# Editing a minibinder against a Streptomyces SH3 domain-containing protein

The target is an SH3 domain-containing protein from Streptomyces, and the sequence shown may be just one domain of it. The binding site spans short strands and neighbouring loops, mixing small and aromatic side chains with several lysines. Every structure and effect described here is computed, and none comes from a binding measurement.

Target sequence: MTDPSCTQGSWVVGTKAVTIRSKASATSTAGGVLYRDHKFTVHKTSGKWRYITDRTTGVKGWVSAKYVYRTAGMCLD

Starting binder, 90 residues: LSKKEIKRKLRLIRKAKKIINKLLKDPNPKESELKRVIRKFFKIVGDNYPREAVLYNFYMSSSAKEFLSFVLHELESIEEAYIEELKALN

Modelled complex:
């Protein structure tokens, strides 16, 4: 009963700006900033961290899943 | 970082969190207290944190509560990471 017709929600930044870190850790170097209005791609998730590319700046790294999450999607039965 | 330095970082974080939690109860905290929070945060994180992320949240937040919540969540994440690092040094 797996149905590929489910819609997926959009990725959003839930605060004004979040740090982009070199490792999936809050003590690793934060080398960039992902602003709410930037376009970005989420590549993978590891625990509470998501590996992303900020398409507005070209910076890649880890952001906190607390602030970067998917809005609700919908599935039709 | 050494075990001793991690413990020092954790003490600084916990002190800053107490200040933030007190300020979250204040309906109109003074700007000087918010700036004090920013300075304490920068002392904890050092030069490897982009200051512009904190300053952007400070100026662009619609309320002191929104700003203080951002800093509190950042400190909680850093605290969690240091606790895990300390356990690994057992």
């Amino acid at each position: 009963m797996t149905d590929p017709s489910c819609t997926q929600g959009s990725w959003v930044v839930g605060t004004k700006a979040v740090t982009i870190r070199s490792k999936a850790s809050a003590t690793s170097t934060a080398g960039g900033v992902l602003y709410r209005d930037h376009k970005f791609t989420v590549h993978k998730t590891s625990g509470k961290w998501r590996y992303i590319t900020d398409r507005t700046t070209g910076v890649k790294g880890w952001v906190s899943a607390k602030y970067v999450y998917r809005t609700a999607g919908m599935c039709l039965d | 970082l050494s075990k001793k330095e991690i413990k020092r970082k954790l003490r600084l974080i916990r002190k800053a969190k107490k200040i933030i939690n007190k300020l979250l109860k204040d309906p109109n905290p003074k700007e000087s207290e918010l700036k004090r929070v920013i300075r304490k945060f920068f002392k904890i994180v050092g030069d490897n944190y982009p200051r512009e992320a904190v300053l952007y949240n400070f100026y662009m937040s619609s309320s002191a509560k929104e700003f203080l919540s951002f800093v509190l969540h950042e400190l909680e994440s850093i605290e969690e990471a240091y606790i895990e690092e300390l356990k690994a040094l057992n």

The binder meets the site mainly through helices 3 and 4. Each variant is made from the best design so far and compared with it.

## The target's strands and nearby loops

What do A53V and A81D do together? The binder's Ala53, in helix 3, rests on the target's Val33, while Ala81, in helix 4, only grazes the target's Ser25 to Thr27. The variant ranks better, and both edits are kept. Val53 also reaches the target's Val18 and Thr19, and Asp81 hydrogen-bonds to the backbone of its Ala26. Fuller packing, the new bond or both may be responsible.

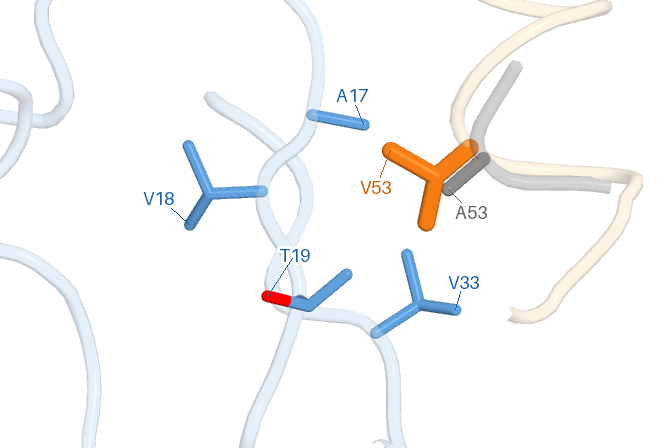
A53V beside the target's Ala17, Val18, Thr19 and Val33, with the old side chain gray, the new one orange and target residues blue. These views use one predicted model apiece and draw its polar contacts as dashes; only those that persist from model to model count as bonds in the text.

How do N57H and S77D fare? The binder's Asn57 hydrogen-bonds to the target's Thr15 and the backbone of Lys16 and Ala17; Ser77 hardly reaches the target's Ala26 and Trp49. The pair comes out ahead in the prediction and is carried forward. His57 lies against Thr15 and Lys16 and keeps the Ala17 bond, while Asp77 forms a salt bridge with the target's Lys66. Charge pairing plausibly helps, though neither edit is tested alone.

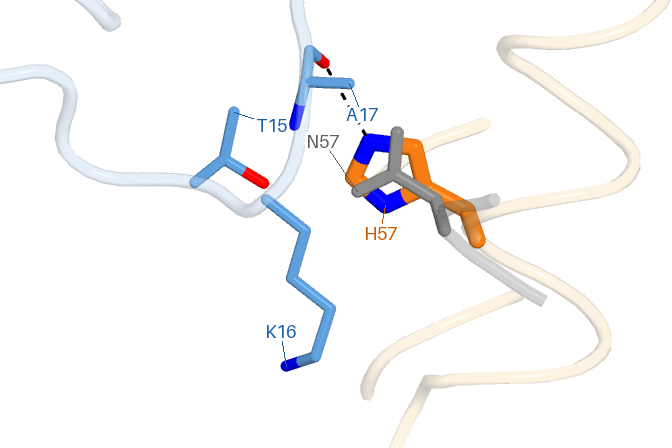
N57H with the target's Thr15, Lys16 and Ala17.

What about H73D by itself? The binder's His73, in helix 4, has a backbone hydrogen bond with the target's Lys66. The edit is predicted to strengthen binding and is retained. Asp73 makes the same bond, so the contacts do not explain the gain. Extra negative charge near the lysine may be favorable.

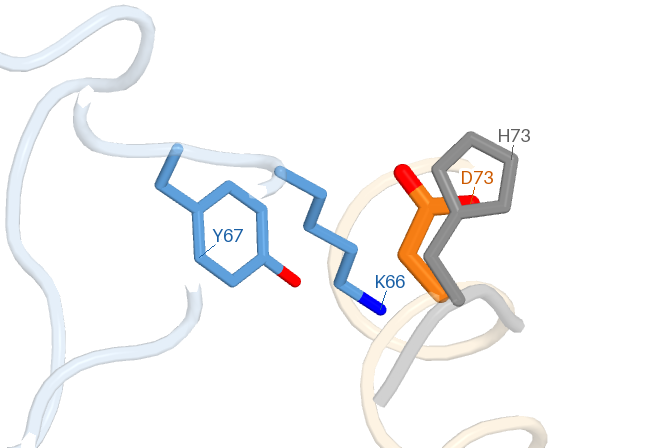
H73D with the target's Lys66 and Tyr67.

What follows from N48P, Y59K and S62K? The binder's Asn48, early in helix 3, shares a backbone hydrogen bond with the target's Ala30; Tyr59 and Ser62 have no lasting target contact. This variant ranks better and becomes the best design so far. None of the new residues holds on to the target, but the binder's Tyr49 shifts from the target's Thr19 and Arg21 onto Ala30, Gly31 and Gly32. Proline may reshape the start of the helix, although the lysines could also contribute.

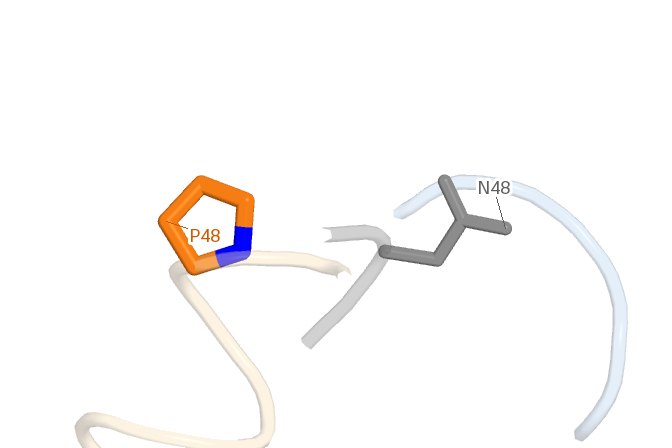
N48P, with the old binder laid onto the new pose and no target residue close enough to draw.

## Around the target's Tyr67, Tyr35 and Thr27

Do F70Y and D77E change the picture? The binder's Phe70 leans on the target's Tyr67, and Asp77 engages the target's Ser64 and Lys66. The ranking hardly moves, so neither edit is kept. Tyr70 packs as before, and Glu77 preserves the hydrogen bond and salt bridge while reaching the target's Ala26 and Trp49. Either acid appears to fit.

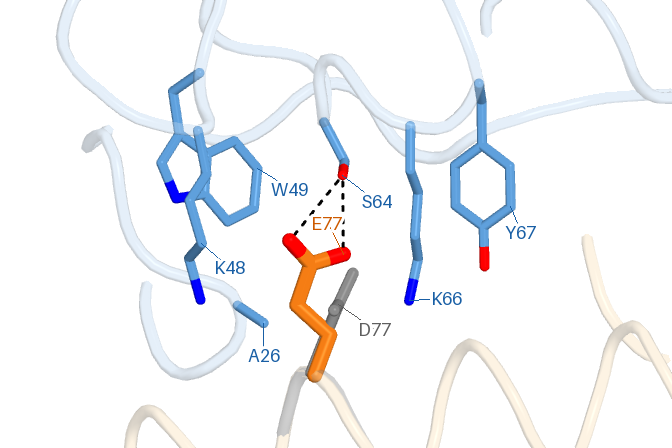
D77E with the target's Ala26, Lys48, Trp49, Ser64, Lys66 and Tyr67.

How does the interface take Y56F with I78L? The binder's Tyr56 lies across the target's Lys16, Ala17 and Tyr35, and Ile78 skims the target's Ala26 and Thr27. The prediction is about level, and the edits are dropped. Phe56 covers the same patch, suggesting that the hydroxyl is dispensable. Leu78 settles against the loop without evident benefit.

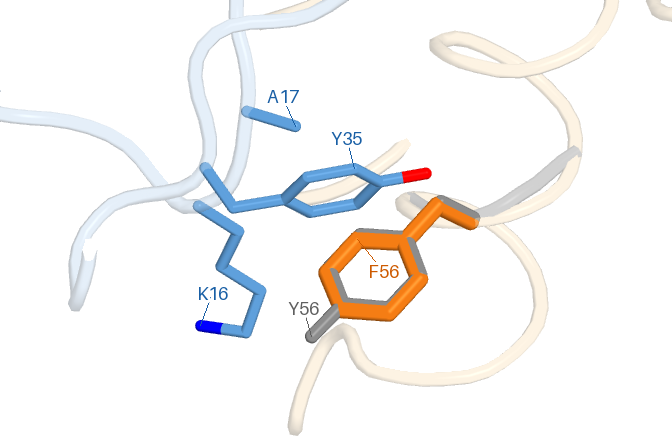
Y56F with the target's Lys16, Ala17 and Tyr35.

What happens with E52A and F70Q? The binder's Glu52 touches the target's Val33 and hydrogen-bonds to its Tyr35; Phe70 sits on the target's Tyr67. The variant ranks about the same and is set aside. Ala52 loses its contacts, while Gln70 keeps the packing and hydrogen-bonds to the target's Thr15 and Tyr67. The binder's Glu74 lets go of Tyr67. Gains and losses may cancel, or each may be small.

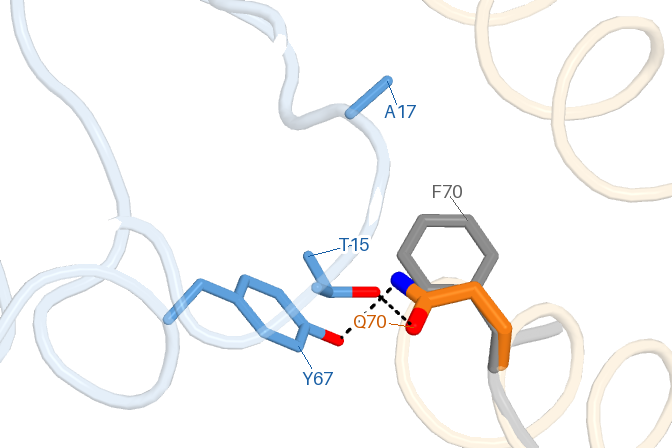
F70Q with the target's Thr15, Ala17 and Tyr67.

What does reversing a charge with E85K do? The binder's Glu85, late in helix 4, hydrogen-bonds to the target's Thr27. Predicted binding is essentially unchanged, and Glu85 stays. Lys85 only brushes Thr27, but the binder's Asp81 gains bonds to the target's Ser25 and the Thr27 backbone, perhaps compensating.

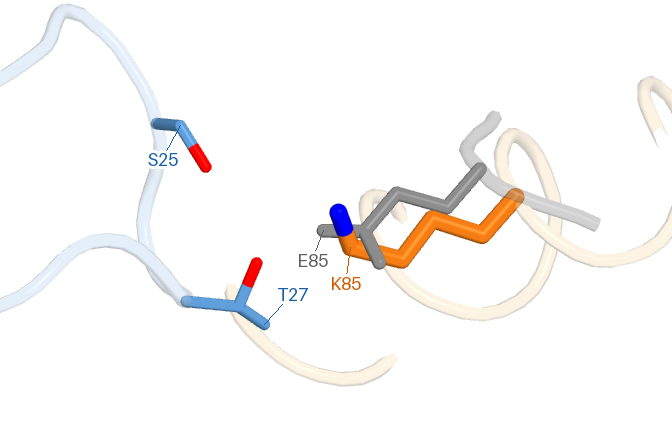
E85K with the target's Ser25 and Thr27.

## The binder's loop before helix 3 and the middle of the site

And removing a charge with D47N? The binder's loop residue Asp47 hydrogen-bonds to the backbone of the target's Ala30. The two designs rank about equally, so the edit is not adopted. Asn47 bonds to the target's Thr29 instead and rests on Ala30, suggesting that a neutral polar group serves here too.

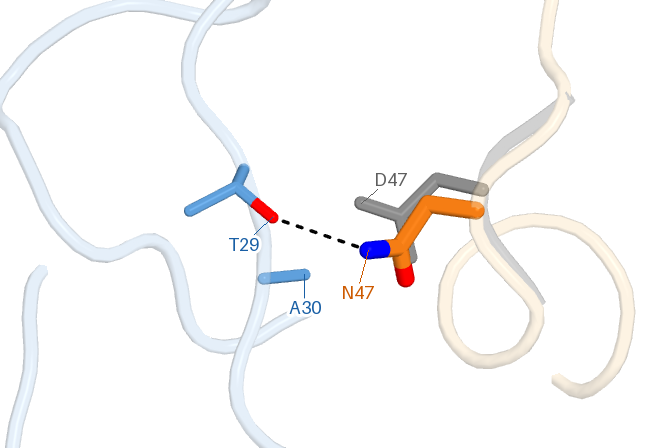
D47N with the target's Thr29 and Ala30.

What comes of E66Y, E74D and Y82R, all in helix 4? The binder's Glu66 pairs with the target's Lys16, Glu74 packs against and hydrogen-bonds to its Tyr67, and Tyr82 touches its Thr27. The variant falls far behind in the prediction and is discarded. No reliable bound arrangement emerges, so the new contacts cannot be read and no single edit can be blamed.

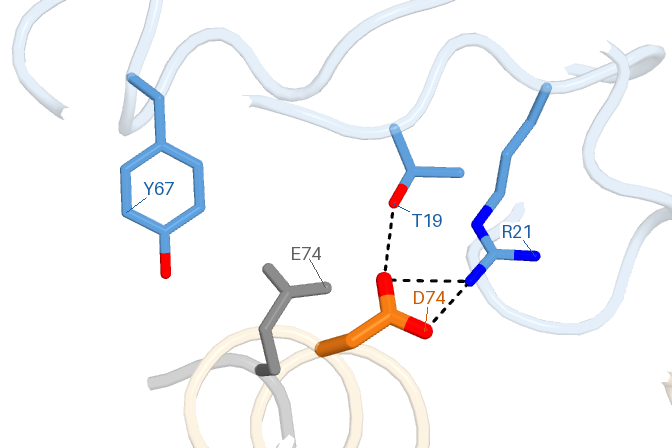
E74D with the target's Thr19, Arg21 and Tyr67.

Does side-chain length matter in D47E and E66D? The binder's Asp47 bonds to the target's Ala30 backbone, and Glu66 forms the salt bridge with its Lys16. Together the edits are predicted to weaken binding greatly, and they are rejected. Neither new acid keeps a stable contact, and the binder's Tyr49 leaves the target's Ala30 to Gly32 for Thr19. That rearrangement may matter more than either lost bond, but the cause is unresolved.

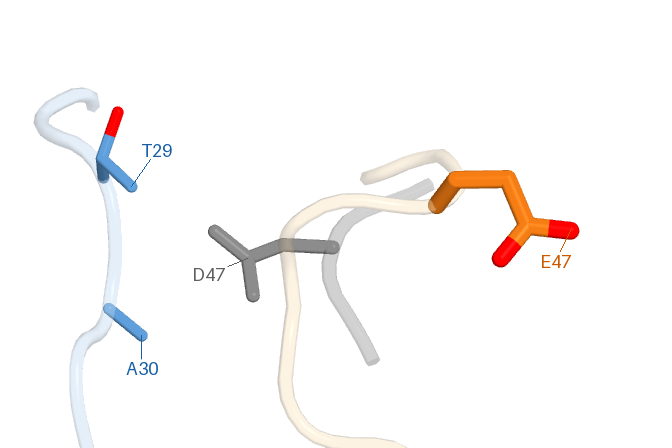
D47E with the target's Thr29 and Ala30.

How do Y49F, Y56H and E85M compare? The binder's Tyr49 covers the target's Ala30 to Val33, Tyr56 covers its Lys16, Ala17 and Tyr35, and Glu85 bonds to its Thr27. No clear difference is predicted, and the best design so far stands. Phe49 and His56 occupy the same patches, and Met85 leans on Thr27. Rings other than tyrosine seem able to supply this packing.

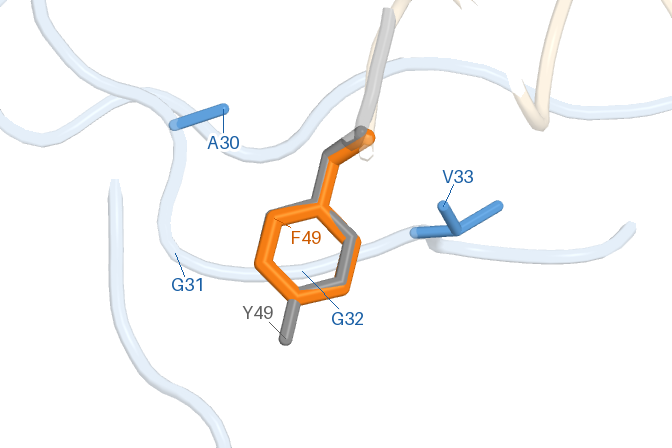
Y49F with the target's Ala30, Gly31, Gly32 and Val33.

What is the effect of V53A with E74G? The binder's Val53 now nestles among the target's Ala17, Val18, Thr19 and Val33, while Glu74 engages its Tyr67. This variant ranks far worse and goes no further. Ala53 scarcely meets Val33, Gly74 scarcely meets Tyr67, and the binder's Asp73 loses its backbone bond with the target's Lys66. Both helices probably lose grip, and glycine may also destabilize helix 4.

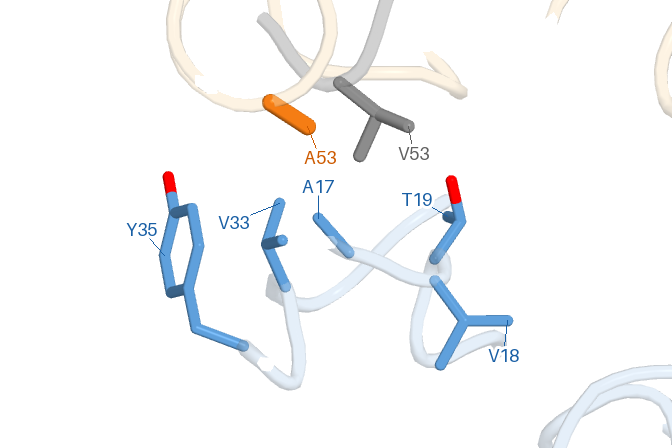
V53A with the target's Ala17, Val18, Thr19, Val33 and Tyr35.

What does E74Y do alone? It replaces the binder's glutamate that lies against the target's Tyr67 and hydrogen-bonds to it. The edit comes out behind in the prediction, so Glu74 remains. Tyr74 bonds to the target's Thr19 instead, and the binder's Val53 loses contact with that threonine. The ring may crowd its neighbours. Since the Tyr67 contacts also vanish harmlessly with E52A and F70Q, glutamate's size and charge may matter more than that bond.

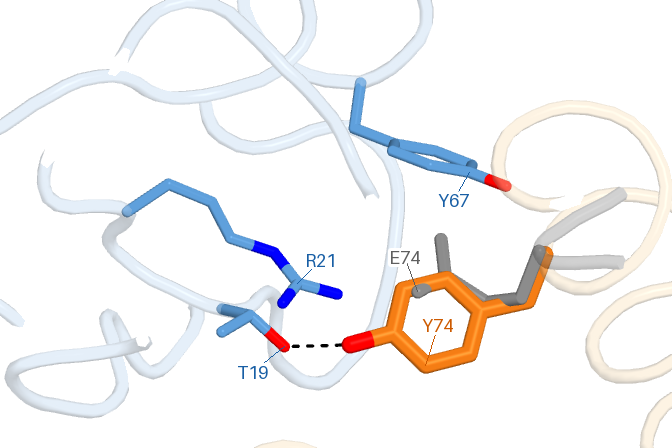
E74Y with the target's Thr19, Arg21 and Tyr67.

## Beside the target's Ala30 and Lys16

Where do Y49A and E66S leave the design? The binder's Tyr49 spans the target's Ala30 to Val33, and Glu66 pairs with its Lys16. The variant ranks about level and is not carried forward. Ala49 touches only Gly32, and Ser66 has no persistent contact. Neither the ring nor the salt bridge appears essential, so losing that bridge is unlikely by itself to explain the earlier large drops.

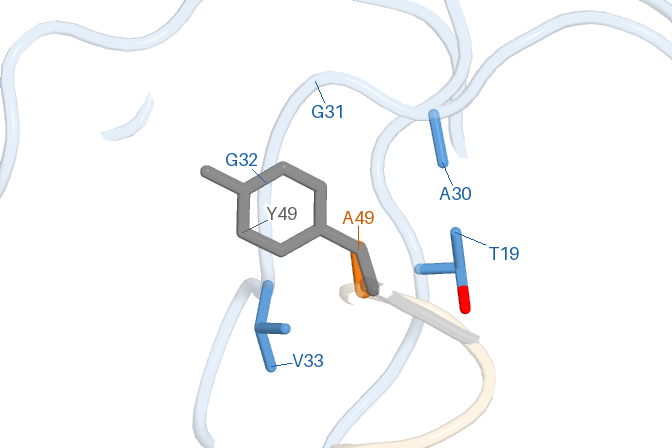
Y49A with the target's Thr19, Ala30, Gly31, Gly32 and Val33.

What about E66K, F70L and E80D? The binder's Glu66 and Glu80 form salt bridges with the target's Lys16 and Lys48, respectively, and Phe70 rests on its Tyr67. Predicted binding stays much the same, and the edits are left out. The binder's new Lys66 finds no steady partner, Asp80 barely reaches Lys48, and Leu70 still meets Tyr67. These bridges may contribute little, perhaps because water competes for the charges.

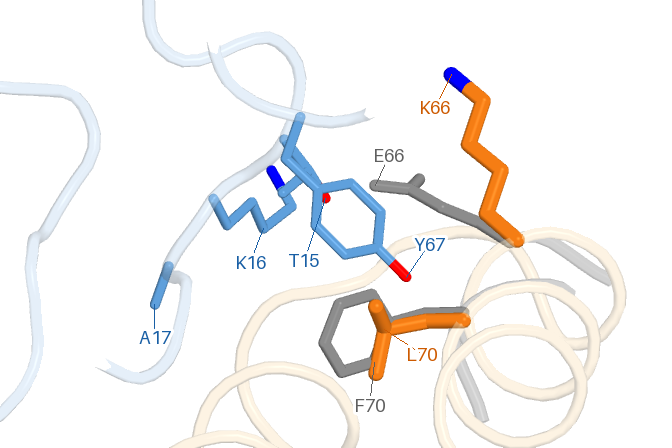
F70L and E66K with the target's Thr15, Lys16, Ala17 and Tyr67.

How does P50L fare? The binder's Pro50, in helix 3, contacts the target's Thr19 and Ala30. The ranking shows no real change, and proline stays. Leu50 retains Thr19 while the binder's Asp47 settles against Ala30, so this spot seems to accept either nonpolar shape.

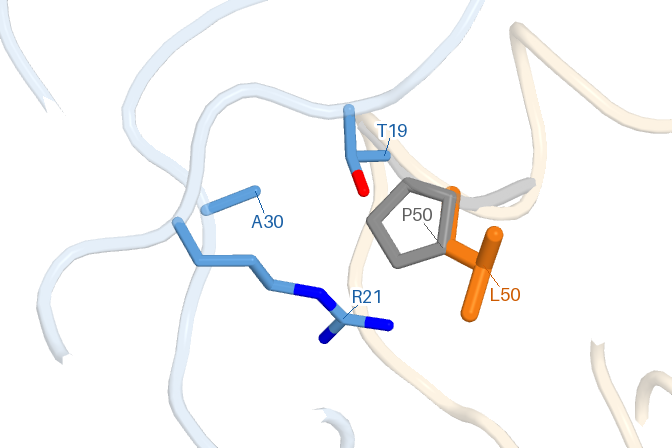
P50L with the target's Thr19, Arg21 and Ala30.

## The whole interface

The best design overall carries N48P, A53V, N57H, Y59K, S62K, H73D, S77D and A81D. It ranks far better than the start, and its interface is predicted with confidence.

Final binder: LSKKEIKRKLRLIRKAKKIINKLLKDPNPKESELKRVIRKFFKIVGDPYPREVVLYHFKMSKSAKEFLSFVLDELEDIEEDYIEELKALN

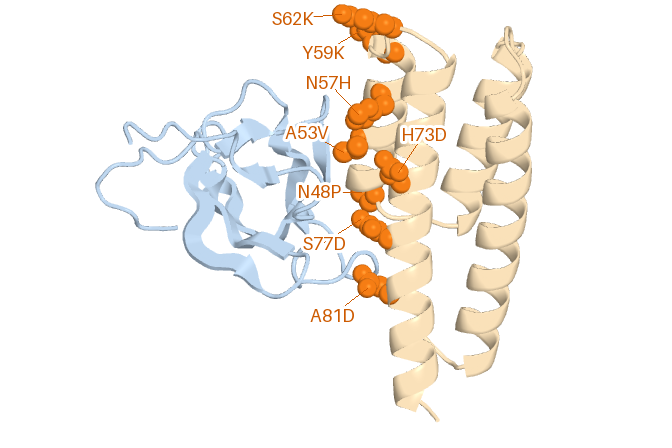
The final complex, with the target pale blue, the binder pale orange and side chains that differ from the start as orange spheres.

On helix 3, the predictions favor a compact hydrophobic residue such as Val53 against the target's Ala17 to Thr19 and Val33, a ring at 56 over its Lys16 and Tyr35, and His57 bonding to its Ala17 backbone. On helix 4, they favor acids: Asp73 and either Asp or Glu at 77 by the target's Lys66, Glu74 by its Tyr67, and Asp81 at its Ala26 backbone. Only the preferences at 73 and 74 rest on single edits; the other gains come in combinations, including Pro48 with Lys59 and Lys62.

Binder positions 49, 50, 52, 70, 78, 80 and 85 accept the alternatives tried, and 66 accepts serine or lysine. The predictions argue against replacing Glu74, since every variant that does so falls behind, especially when Val53 is trimmed or Glu66 and Tyr82 change as well. They also disfavor combining D47E with E66D, even though both edits preserve charge.